# An antibody Fv against a carboxypeptidase regulatory-like domain

The target, a carboxypeptidase regulatory-like domain-containing protein from Oxalobacteraceae: MQIPVAGAAPSEVTSGQATYISGGVGSDEAAEMKSMASRYALEVVSVVKTEPREEYTADFRILIRDKTGKTVVDAVSEGPFFLANLPDGSYQVEAIQNDLRKLQRVLIKKGTHQRLVFVWPR

The starting Fv: VH: EVQLVQSGAEVKEPGSSVKVSCKASGGSFSDHNYSWVRQAPGQGLEWMGVIYPSDGSANYAQKFQGRVTITADESTTTVYMELSSLRSDDTALYYCARGEGLFDEDGNILFALDPWGQGTLVTVSS VL: AIRMTQSPSSLSASVGDRVTITCRASQSIFDQLNWYQQKPGKAPKVLIYGASNLQSGVPSRFSGSGSGTDFTLTISRLQPEDFATYYCQQSLGPPWSFGGGTKVEIK

Computed backbone of the complex, before any changes:
Amino acid sequence: MQIPVAGAAPSEVTSGQATYISGGVGSDEAAEMKSMASRYALEVVSVVKTEPREEYTADFRILIRDKTGKTVVDAVSEGPFFLANLPDGSYQVEAIQNDLRKLQRVLIKKGTHQRLVFVWPR
Amino acid sequence: EVQLVQSGAEVKEPGSSVKVSCKASGGSFSDHNYSWVRQAPGQGLEWMGVIYPSDGSANYAQKFQGRVTITADESTTTVYMELSSLRSDDTALYYCARGEGLFDEDGNILFALDPWGQGTLVTVSS
Amino acid sequence: AIRMTQSPSSLSASVGDRVTITCRASQSIFDQLNWYQQKPGKAPKVLIYGASNLQSGVPSRFSGSGSGTDFTLTISRLQPEDFATYYCQQSLGPPWSFGGGTKVEIK
């Protein structure tokens, strides 16, 4: 694990036709990720179930597979926010935290924004 | 109607390599994935790896990593599987199969292997 | 890799019997499980995809159920053409894997 320099913006990563950025550890970075979210077709947010509300949590792995079954993203998120641009199409999004796995699907379409929330037990 | 037609049976010496072909016809070649699955005599199905012709990338079962190479030729709509350093327990029927995307009632994409080729018997003699 | 444990490895049954075959994954695969039938000398063919969806042309006596790690294939009234070997396969993502197979034989 590599710790970014204090105050540095998260770096965008390119994997084939996918580009993504993750982060949001701390209030300043979380605000920055929220402000950037509309620039990306896909926003993935990771939270843990607590009372009375959910809290952001990091340290999840995300796997995104396209219509051919190919994994186009395999990343460990650097924070509770994972933002991605993907070609138009249907995708499976698998999130893994600890030994738990959750799966959601999403349709990516130019000009739209999709938000997925993965809720983990305490 | 999609068909997968494989190359003929081969007899090989230990330590050599074999390359099996699988010609796909009747469909969009680059819109699918293709797997190789083998079956030793009297044994079950063993998945070996997959190729994605759209970009030529492949993924292999750990058991075969380093010995298997799967490739695709879009111009001939043919996939190939090459297995090196053959040994007697590589004697098997080798199938290619197309990864077909299917939709459930909720609209999720589900994959199954359909269709399968006729199989290619590779015999590794002592 | 995800291990698929299939049971029984073989069974003997009579025409008309109800047959149940089980498959267990070493981790959750959601509903991403397929069932294949293979007759002697023939390539496998898909019967059920995504745990419970019948492939076109498959008789309704075949059904599948389960999610997560535990899955079942049921043949409600076994017919002579159903004597074959059945395989489960996780289809969540590569590396993919098959169960060990269940040979269904005539009693």
């Amino acid at each position: 694990m590599q710790i970014p320099v204090a105050g540095a913006a998260p770096s965008e990563v390119t994997s084939g036709q996918a580009t993504y950025i993750s982060g949001g550890v701390g209030s300043d970075e979380a605000a920055e990720m929220k402000s950037m979210a509309s620039r990306y077709a896909l926003e993935v947010v990771s939270v843990v179930k607590t009372e009375p509300r959910e809290e952001y949590t990091a340290d999840f792995r995300i796997l995104i597979r396209d219509k051919t079954g190919k994994t186009v993203v395999d990343a460990v998120s650097e924070g509770p926010f994972f933002l991605a641009n993907l070609p138009d199409g249907s995708y499976q999004v698998e999130a893994i935290q600890n030994d738990l796995r959750k799966l959601q699907r999403v349709l990516i379409k130019k000009g739209t924004h999709q938000r997925l929330v993965f809720v983990w037990p305490r | 109607e999609v068909q997968l037609v494989q190359s003929g049976a081969e007899v090989k010496e230990p330590g050599s390599s074999v390359k099996v072909s699988c010609k796909a016809s009747g469909g969009s070649f680059s819109d699918h994935n293709y797997s190789w699955v083998r079956q030793a005599p009297g044994q079950g199905l063993e998945w070996m790896g997959v190729i994605y012709p759209s970009d030529g990338s492949a993924n292999y079962a750990q058991k075969f990593q380093g010995r298997v190479t799967i490739t695709a030729d879009e111009s001939t709509t043919t996939v190939y599987m090459e297995l090196s350093s053959l040994r007697s327990d590589d004697t098997a029927l080798y199938y290619c199969a197309r990864g077909e995307g299917l939709f459930d009632e909720d609209g999720n994409i589900l994959f199954a292997l359909d269709p399968w080729g006729q199989g290619t018997l590779v015999t590794v003699s002592s | 890799a995800i291990r698929m444990t299939q049971s029984p490895s073989s069974l003997s049954a009579s025409v008309g019997d109800r047959v149940t075959i089980t498959c267990r994954a070493s981790q959750s695969i959601f509903d991403q499980l397929n069932w294949y039938q293979q007759k002697p000398g023939k390539a496998p063919k898909v019967l059920i995809y995504g745990a419970s969806n019948l492939q076109s042309g498959v008789p309704s006596r075949f059904s599948g159920s389960g999610s997560g790690t535990d899955f079942t294939l049921t043949i409600s009234r076994l017919q002579p053409e159903d004597f074959a070997t059945y395989y489960c396969q996780q289809s969540l993502g590569p590396p993919w894997s098959f169960g060990g197979g269940t040979k269904v034989e005539i009693k």

The site combines strands bearing Ser90, Gln92, Glu94, Arg101, Leu103 and Arg105 with a loop running from Asp66 to Thr71. The heavy chain meets this loop, Ser90 and Arg105, while light-chain CDR-L1 lies near Arg101.

Every structure and binding outcome here is a prediction, with no experiment behind it. Numbering is sequential along each chain, and residues without a chain label are the target's. Each variant is built on and compared with the template, the best design so far.

## CDR-H3 and its neighbors at the strands

Heavy-chain G107P replaces a CDR-H3 glycine that grazes Arg105. The predicted verdict is greatly reduced binding. No reliable pose emerges, perhaps because proline restricts the backbone and removes its amide hydrogen.

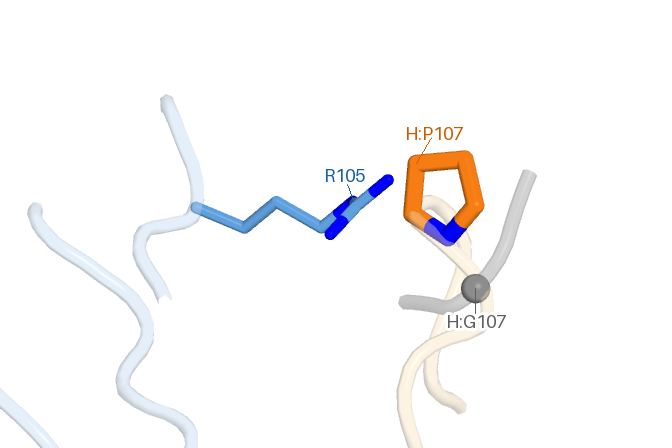
Heavy-chain G107P overlaid on the earlier pose near Arg105, with the old residue gray, the new orange and the target blue. Here and below, any dashes link polar atoms that lie close in one sampled model; the description keeps to bonds found in a majority of the models.

Next comes heavy-chain S57K + N108E + light-chain Q32L. Heavy-chain Ser57 brushes Lys70, heavy-chain Asn108 rests against Arg105, and light-chain Gln32 skims Gln92 and Leu103. If these replacements are applied, binding is expected to fall sharply. The complex cannot be modelled confidently. A lysine beside Lys70 could be repelled, but the three effects cannot be separated.

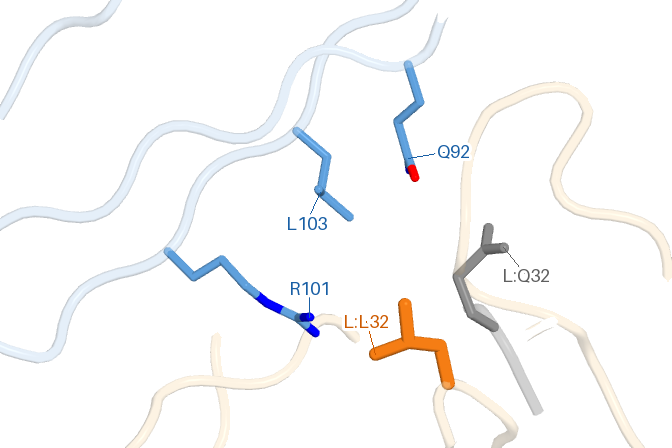
Light-chain Q32L with Gln92, Arg101 and Leu103.

Heavy-chain I109W + light-chain P94D changes an isoleucine lying against Ser90 and a CDR-L3 proline just reaching Gly69. The pair probably improves binding, according to the prediction, and becomes the template. The pose shifts: the tryptophan covers Asp66, Lys67, Ser90, Tyr91 and Gln92, and its backbone hydrogen-bonds to Gln92. Heavy-chain Gly107 gains a backbone hydrogen bond to Arg105, while light-chain Phe30 trades Lys102 and Leu103 for Ile96. The aspartate finds no stable partner, so the broad indole ring is the likelier contributor, though neither replacement is tried alone.

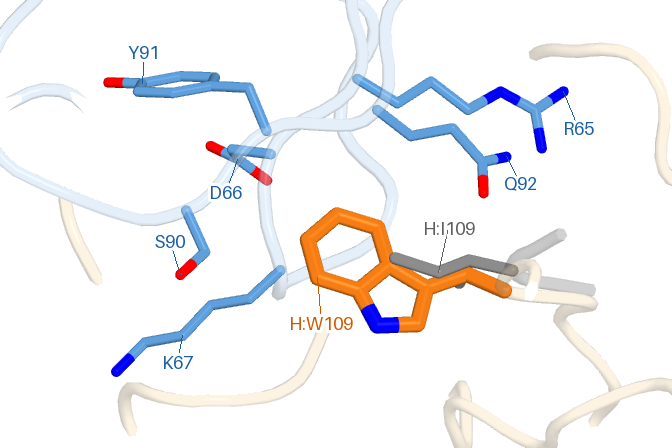
Heavy-chain I109W in the new pose, with Asp66, Lys67, Ser90, Tyr91 and Gln92.

## The light chain near Glu94 and Arg65

Light-chain Q32H replaces a glutamine that now leans on Arg101. It is a predicted gain for binding and joins the template. The histidine sits against Glu94 and hydrogen-bonds to it, suggesting that a compact ring with a hydrogen-bond donor suits this carboxylate.

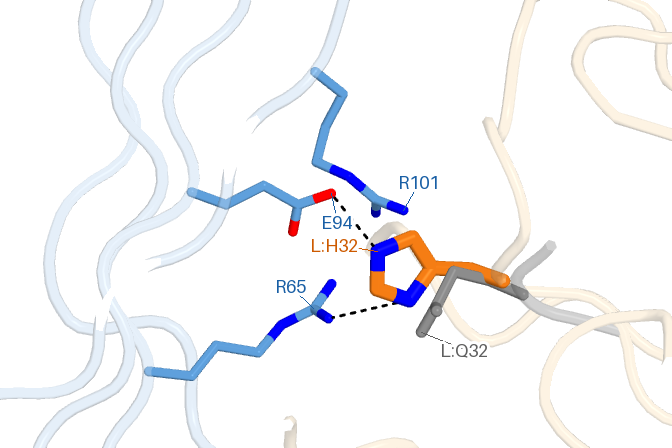
Light-chain Q32H with Arg65, Glu94 and Arg101.

Light-chain G93D adds an acid where glycine makes only glancing contact with Arg65. The variant is predicted to bind about as strongly, so the template stands. A salt bridge forms with Arg61, but the cost of stripping water from both charges may cancel its benefit.

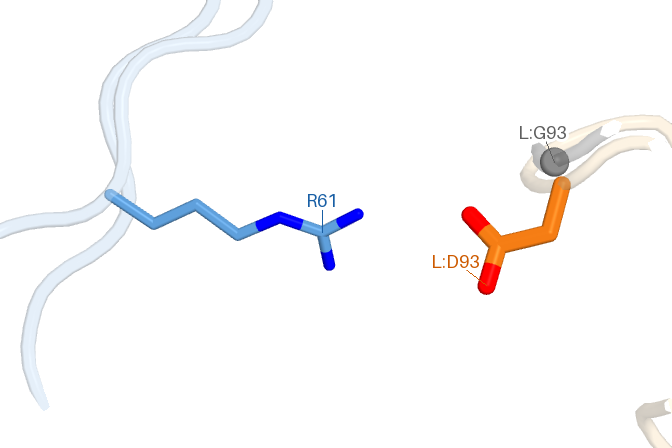
Light-chain G93D with Arg61.

## CDR-H3 and CDR-L3 together

In heavy-chain F103L + light-chain G93D + P95V, the phenylalanine grazes Arg105, the glycine grazes Arg65, and the proline has no lasting target contact. The computed verdict is improved binding, and all three are carried forward. The leucine still only brushes Arg105, and neither new light-chain residue holds a contact, so their own contacts do not explain the gain. However, light-chain Asp94 now hydrogen-bonds to Thr71, while heavy-chain Phe111 leaves Lys67. CDR-L3 may have settled into a more useful shape.

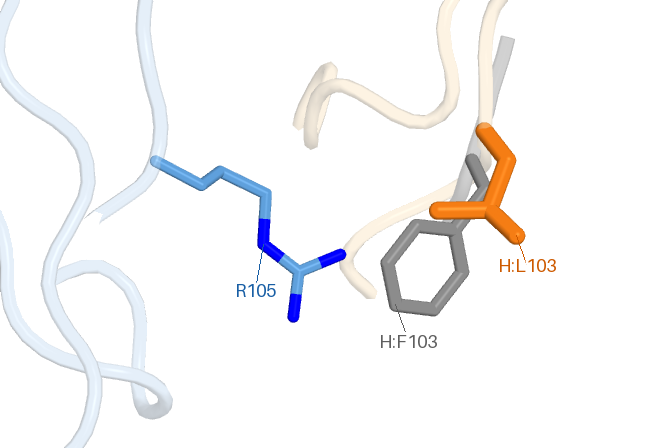
Heavy-chain F103L with Arg105.

Heavy-chain L103Y + W109D alters that leucine near Arg105 and the tryptophan, which spans Asp66, Lys67 and Ser90 to Gln92 and now reaches Arg105 too. With both applied, predicted binding drops steeply. No dependable pose remains. Exchanging a large ring for a small charge near Asp66 is the likely cause, although the tyrosine may contribute.

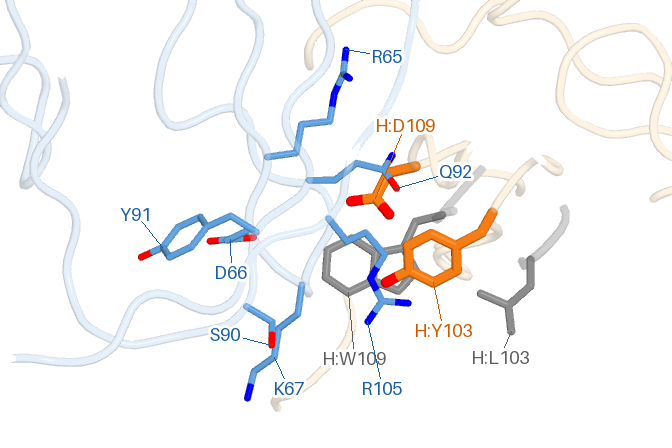
Heavy-chain W109D + L103Y overlaid on the earlier pose, with Asp66, Lys67, Ser90, Gln92 and Arg105.

## The Asp66–Thr71 loop and Arg101

Heavy-chain S57K + W109L + light-chain D94K replaces the same tryptophan, a serine now hydrogen-bonded to Lys70, and the aspartate bonded to Thr71's side chain and backbone. The model indicates that this probably impairs binding. The leucine keeps the backbone bond to Gln92 but loses the ring's broad packing. Heavy-chain Lys57 has no steady partner, and light-chain Lys94 merely rests on Thr71. Any of these losses could matter, and added positive charge seems ill suited to a lysine-rich loop.

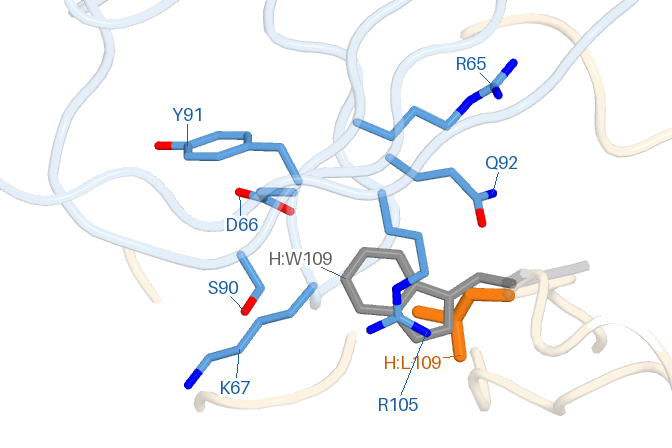
Heavy-chain W109L with Asp66, Lys67, Ser90, Tyr91, Gln92 and Arg105.

Heavy-chain D31Q + light-chain D31Y + D94Y removes three aspartates, which respectively form a salt bridge with Lys67, a salt bridge with Arg101, and hydrogen bonds with Thr71. The combination is a predicted loss for binding. The glutamine only skims Lys67 and Thr68, the tyrosines lie against Arg101 and Thr71, and heavy-chain Trp109 loses Arg105. Packing apparently fails to compensate for the polar bonds given up.

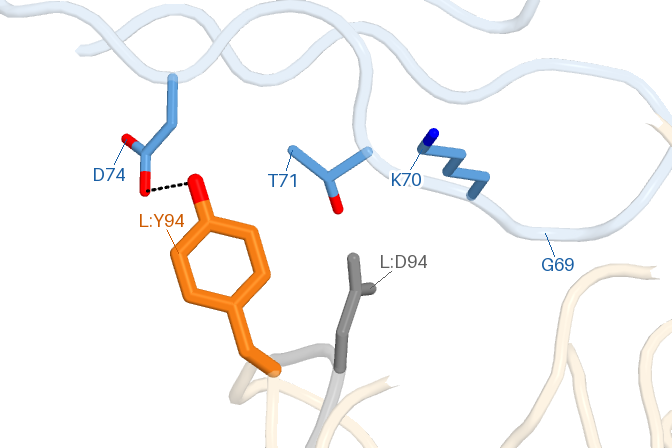
Light-chain D94Y with Gly69, Lys70, Thr71 and Asp74.

Heavy-chain L103F + N108D + light-chain D94A changes the leucine near Arg105, an asparagine now resting on Leu103, and the aspartate holding Thr71. This variant is expected to bind less strongly. The new aspartate still meets Leu103, but the phenylalanine has no stable contact and the alanine cannot replace the hydrogen bonds. Heavy-chain Asp31 and Trp109 lose packing against Lys67 and Arg105, respectively. A salt bridge from light-chain Asp93 to Arg61 appears, seemingly too little to offset these losses.

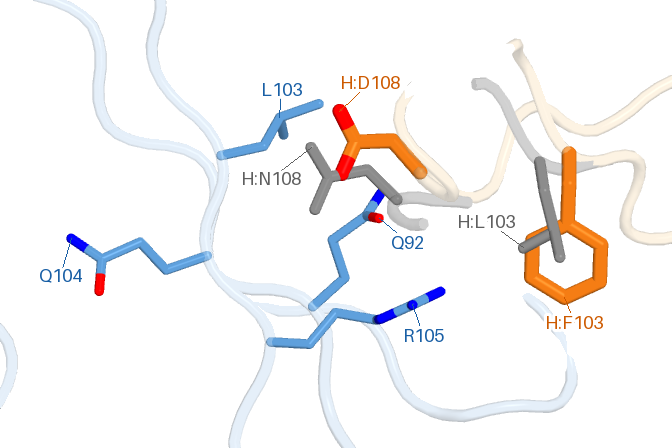
Heavy-chain N108D + L103F with Gln92, Leu103, Gln104 and Arg105.

Light-chain D31P replaces the aspartate paired with Arg101. The predicted verdict is essentially unchanged binding, and the template stays. The proline just reaches Leu103, and light-chain Phe30 leaves Ile96 and Arg101. New packing by light-chain Leu92 on Arg101 and heavy-chain Asp55 on Lys70 may compensate, so this salt bridge looks dispensable.

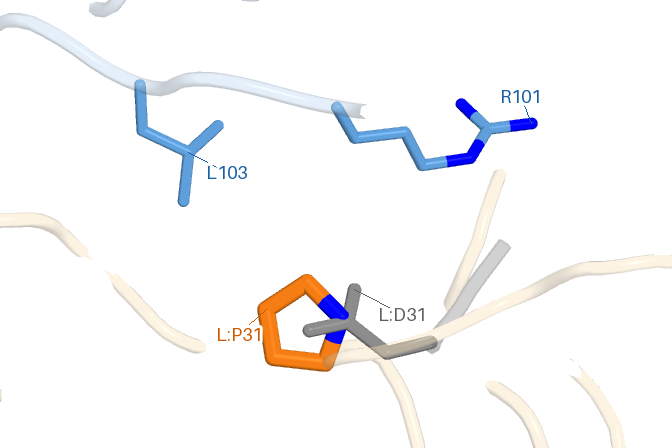
Light-chain D31P with Arg101 and Leu103.

## The partners of Thr68, Lys70 and Thr71

Heavy-chain S57D changes the serine hydrogen-bonded to Lys70. If it is applied, computed binding stays about flat, and it is not kept. The aspartate packs against Lys70 and forms a salt bridge. Heavy-chain Asp55 already pairs with that lysine, so a second acid may add little.

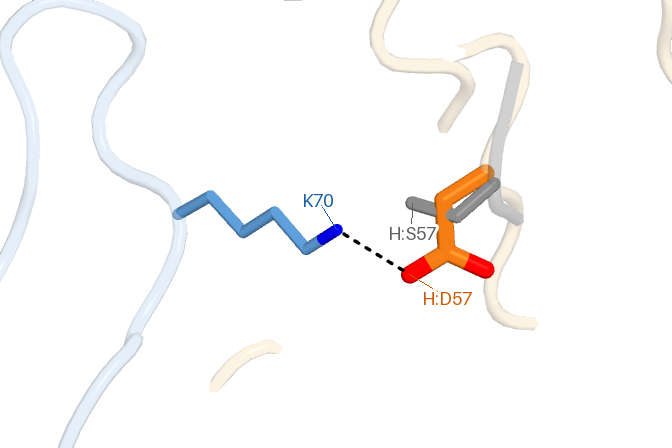
Heavy-chain S57D with Lys70.

Heavy-chain S54T enlarges a serine in passing contact with Thr68. It probably makes no real difference to predicted binding and is also set aside. The threonine has no steady contact, consistent with a peripheral position.

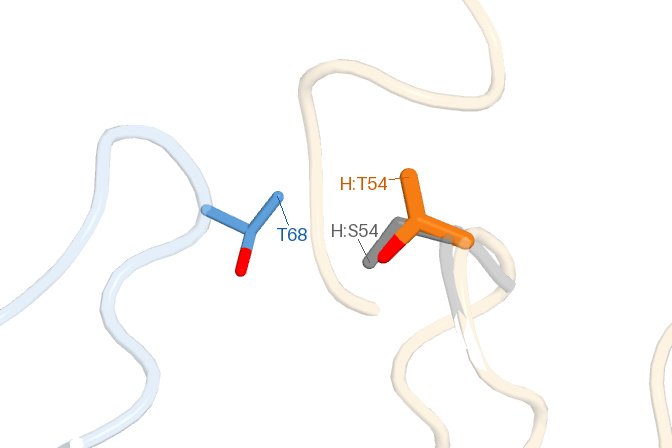
Heavy-chain S54T with Thr68.

Heavy-chain H32D + light-chain D94E replaces a histidine skimming Thr68 and the aspartate bonded to Thr71. The pair is a modelled loss for binding. The new aspartate still only skims Thr68, while the glutamate rests on Thr71 without hydrogen bonds. Heavy-chain Asp31 and Trp109 again lose packing on Lys67 and Arg105. Glutamate preserves the charge, so side-chain length may matter here, though the heavy-chain replacement could share responsibility.

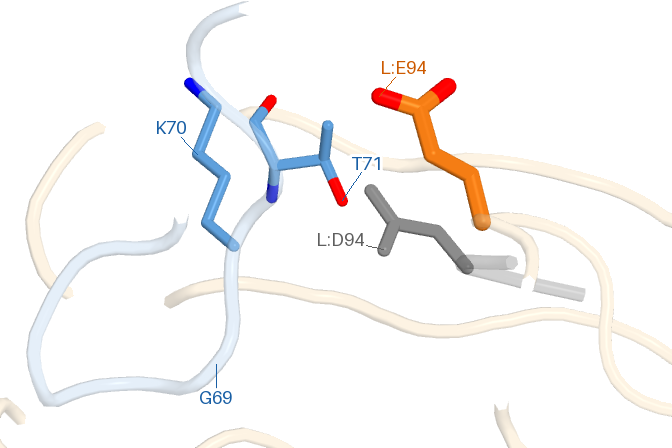
Light-chain D94E with Gly69, Lys70 and Thr71.

## The whole interface

The best design carries heavy-chain F103L + I109W and light-chain Q32H + G93D + P94D + P95V. It is predicted to bind far better than the starting Fv, with a confidently modelled interface.

Its sequence: VH: EVQLVQSGAEVKEPGSSVKVSCKASGGSFSDHNYSWVRQAPGQGLEWMGVIYPSDGSANYAQKFQGRVTITADESTTTVYMELSSLRSDDTALYYCARGEGLLDEDGNWLFALDPWGQGTLVTVSS VL: AIRMTQSPSSLSASVGDRVTITCRASQSIFDHLNWYQQKPGKAPKVLIYGASNLQSGVPSRFSGSGSGTDFTLTISRLQPEDFATYYCQQSLDDVWSFGGGTKVEIK

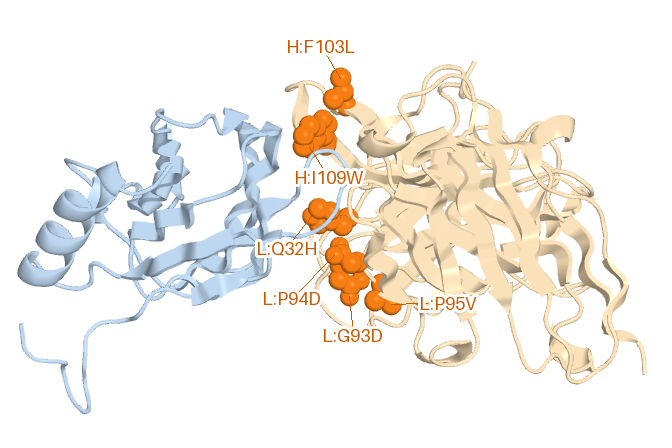
The final complex, with the target pale blue, the binder pale orange and side chains that differ from the start as orange spheres.

The predictions favor a large aromatic at heavy-chain 109, bridging the target's loop and strands, with glycine at heavy-chain 107 bonding to Arg105. They favor histidine at light-chain 32 against Glu94, the only gain isolated to one replacement. They also favor a short hydrogen-bonding aspartate at light-chain 94 for Thr71, although every alternative comes with other changes. Heavy-chain Asp31 and Asp55 supply acidic partners for Lys67 and Lys70, and serine or aspartate serves at heavy-chain 57.

The predictions argue against proline at heavy-chain 107 and, less directly, against shrinking heavy-chain Trp109 or placing lysines beside the basic loop. Extra salt bridges to Arg61 or Lys70 bring no clear predicted gain on their own.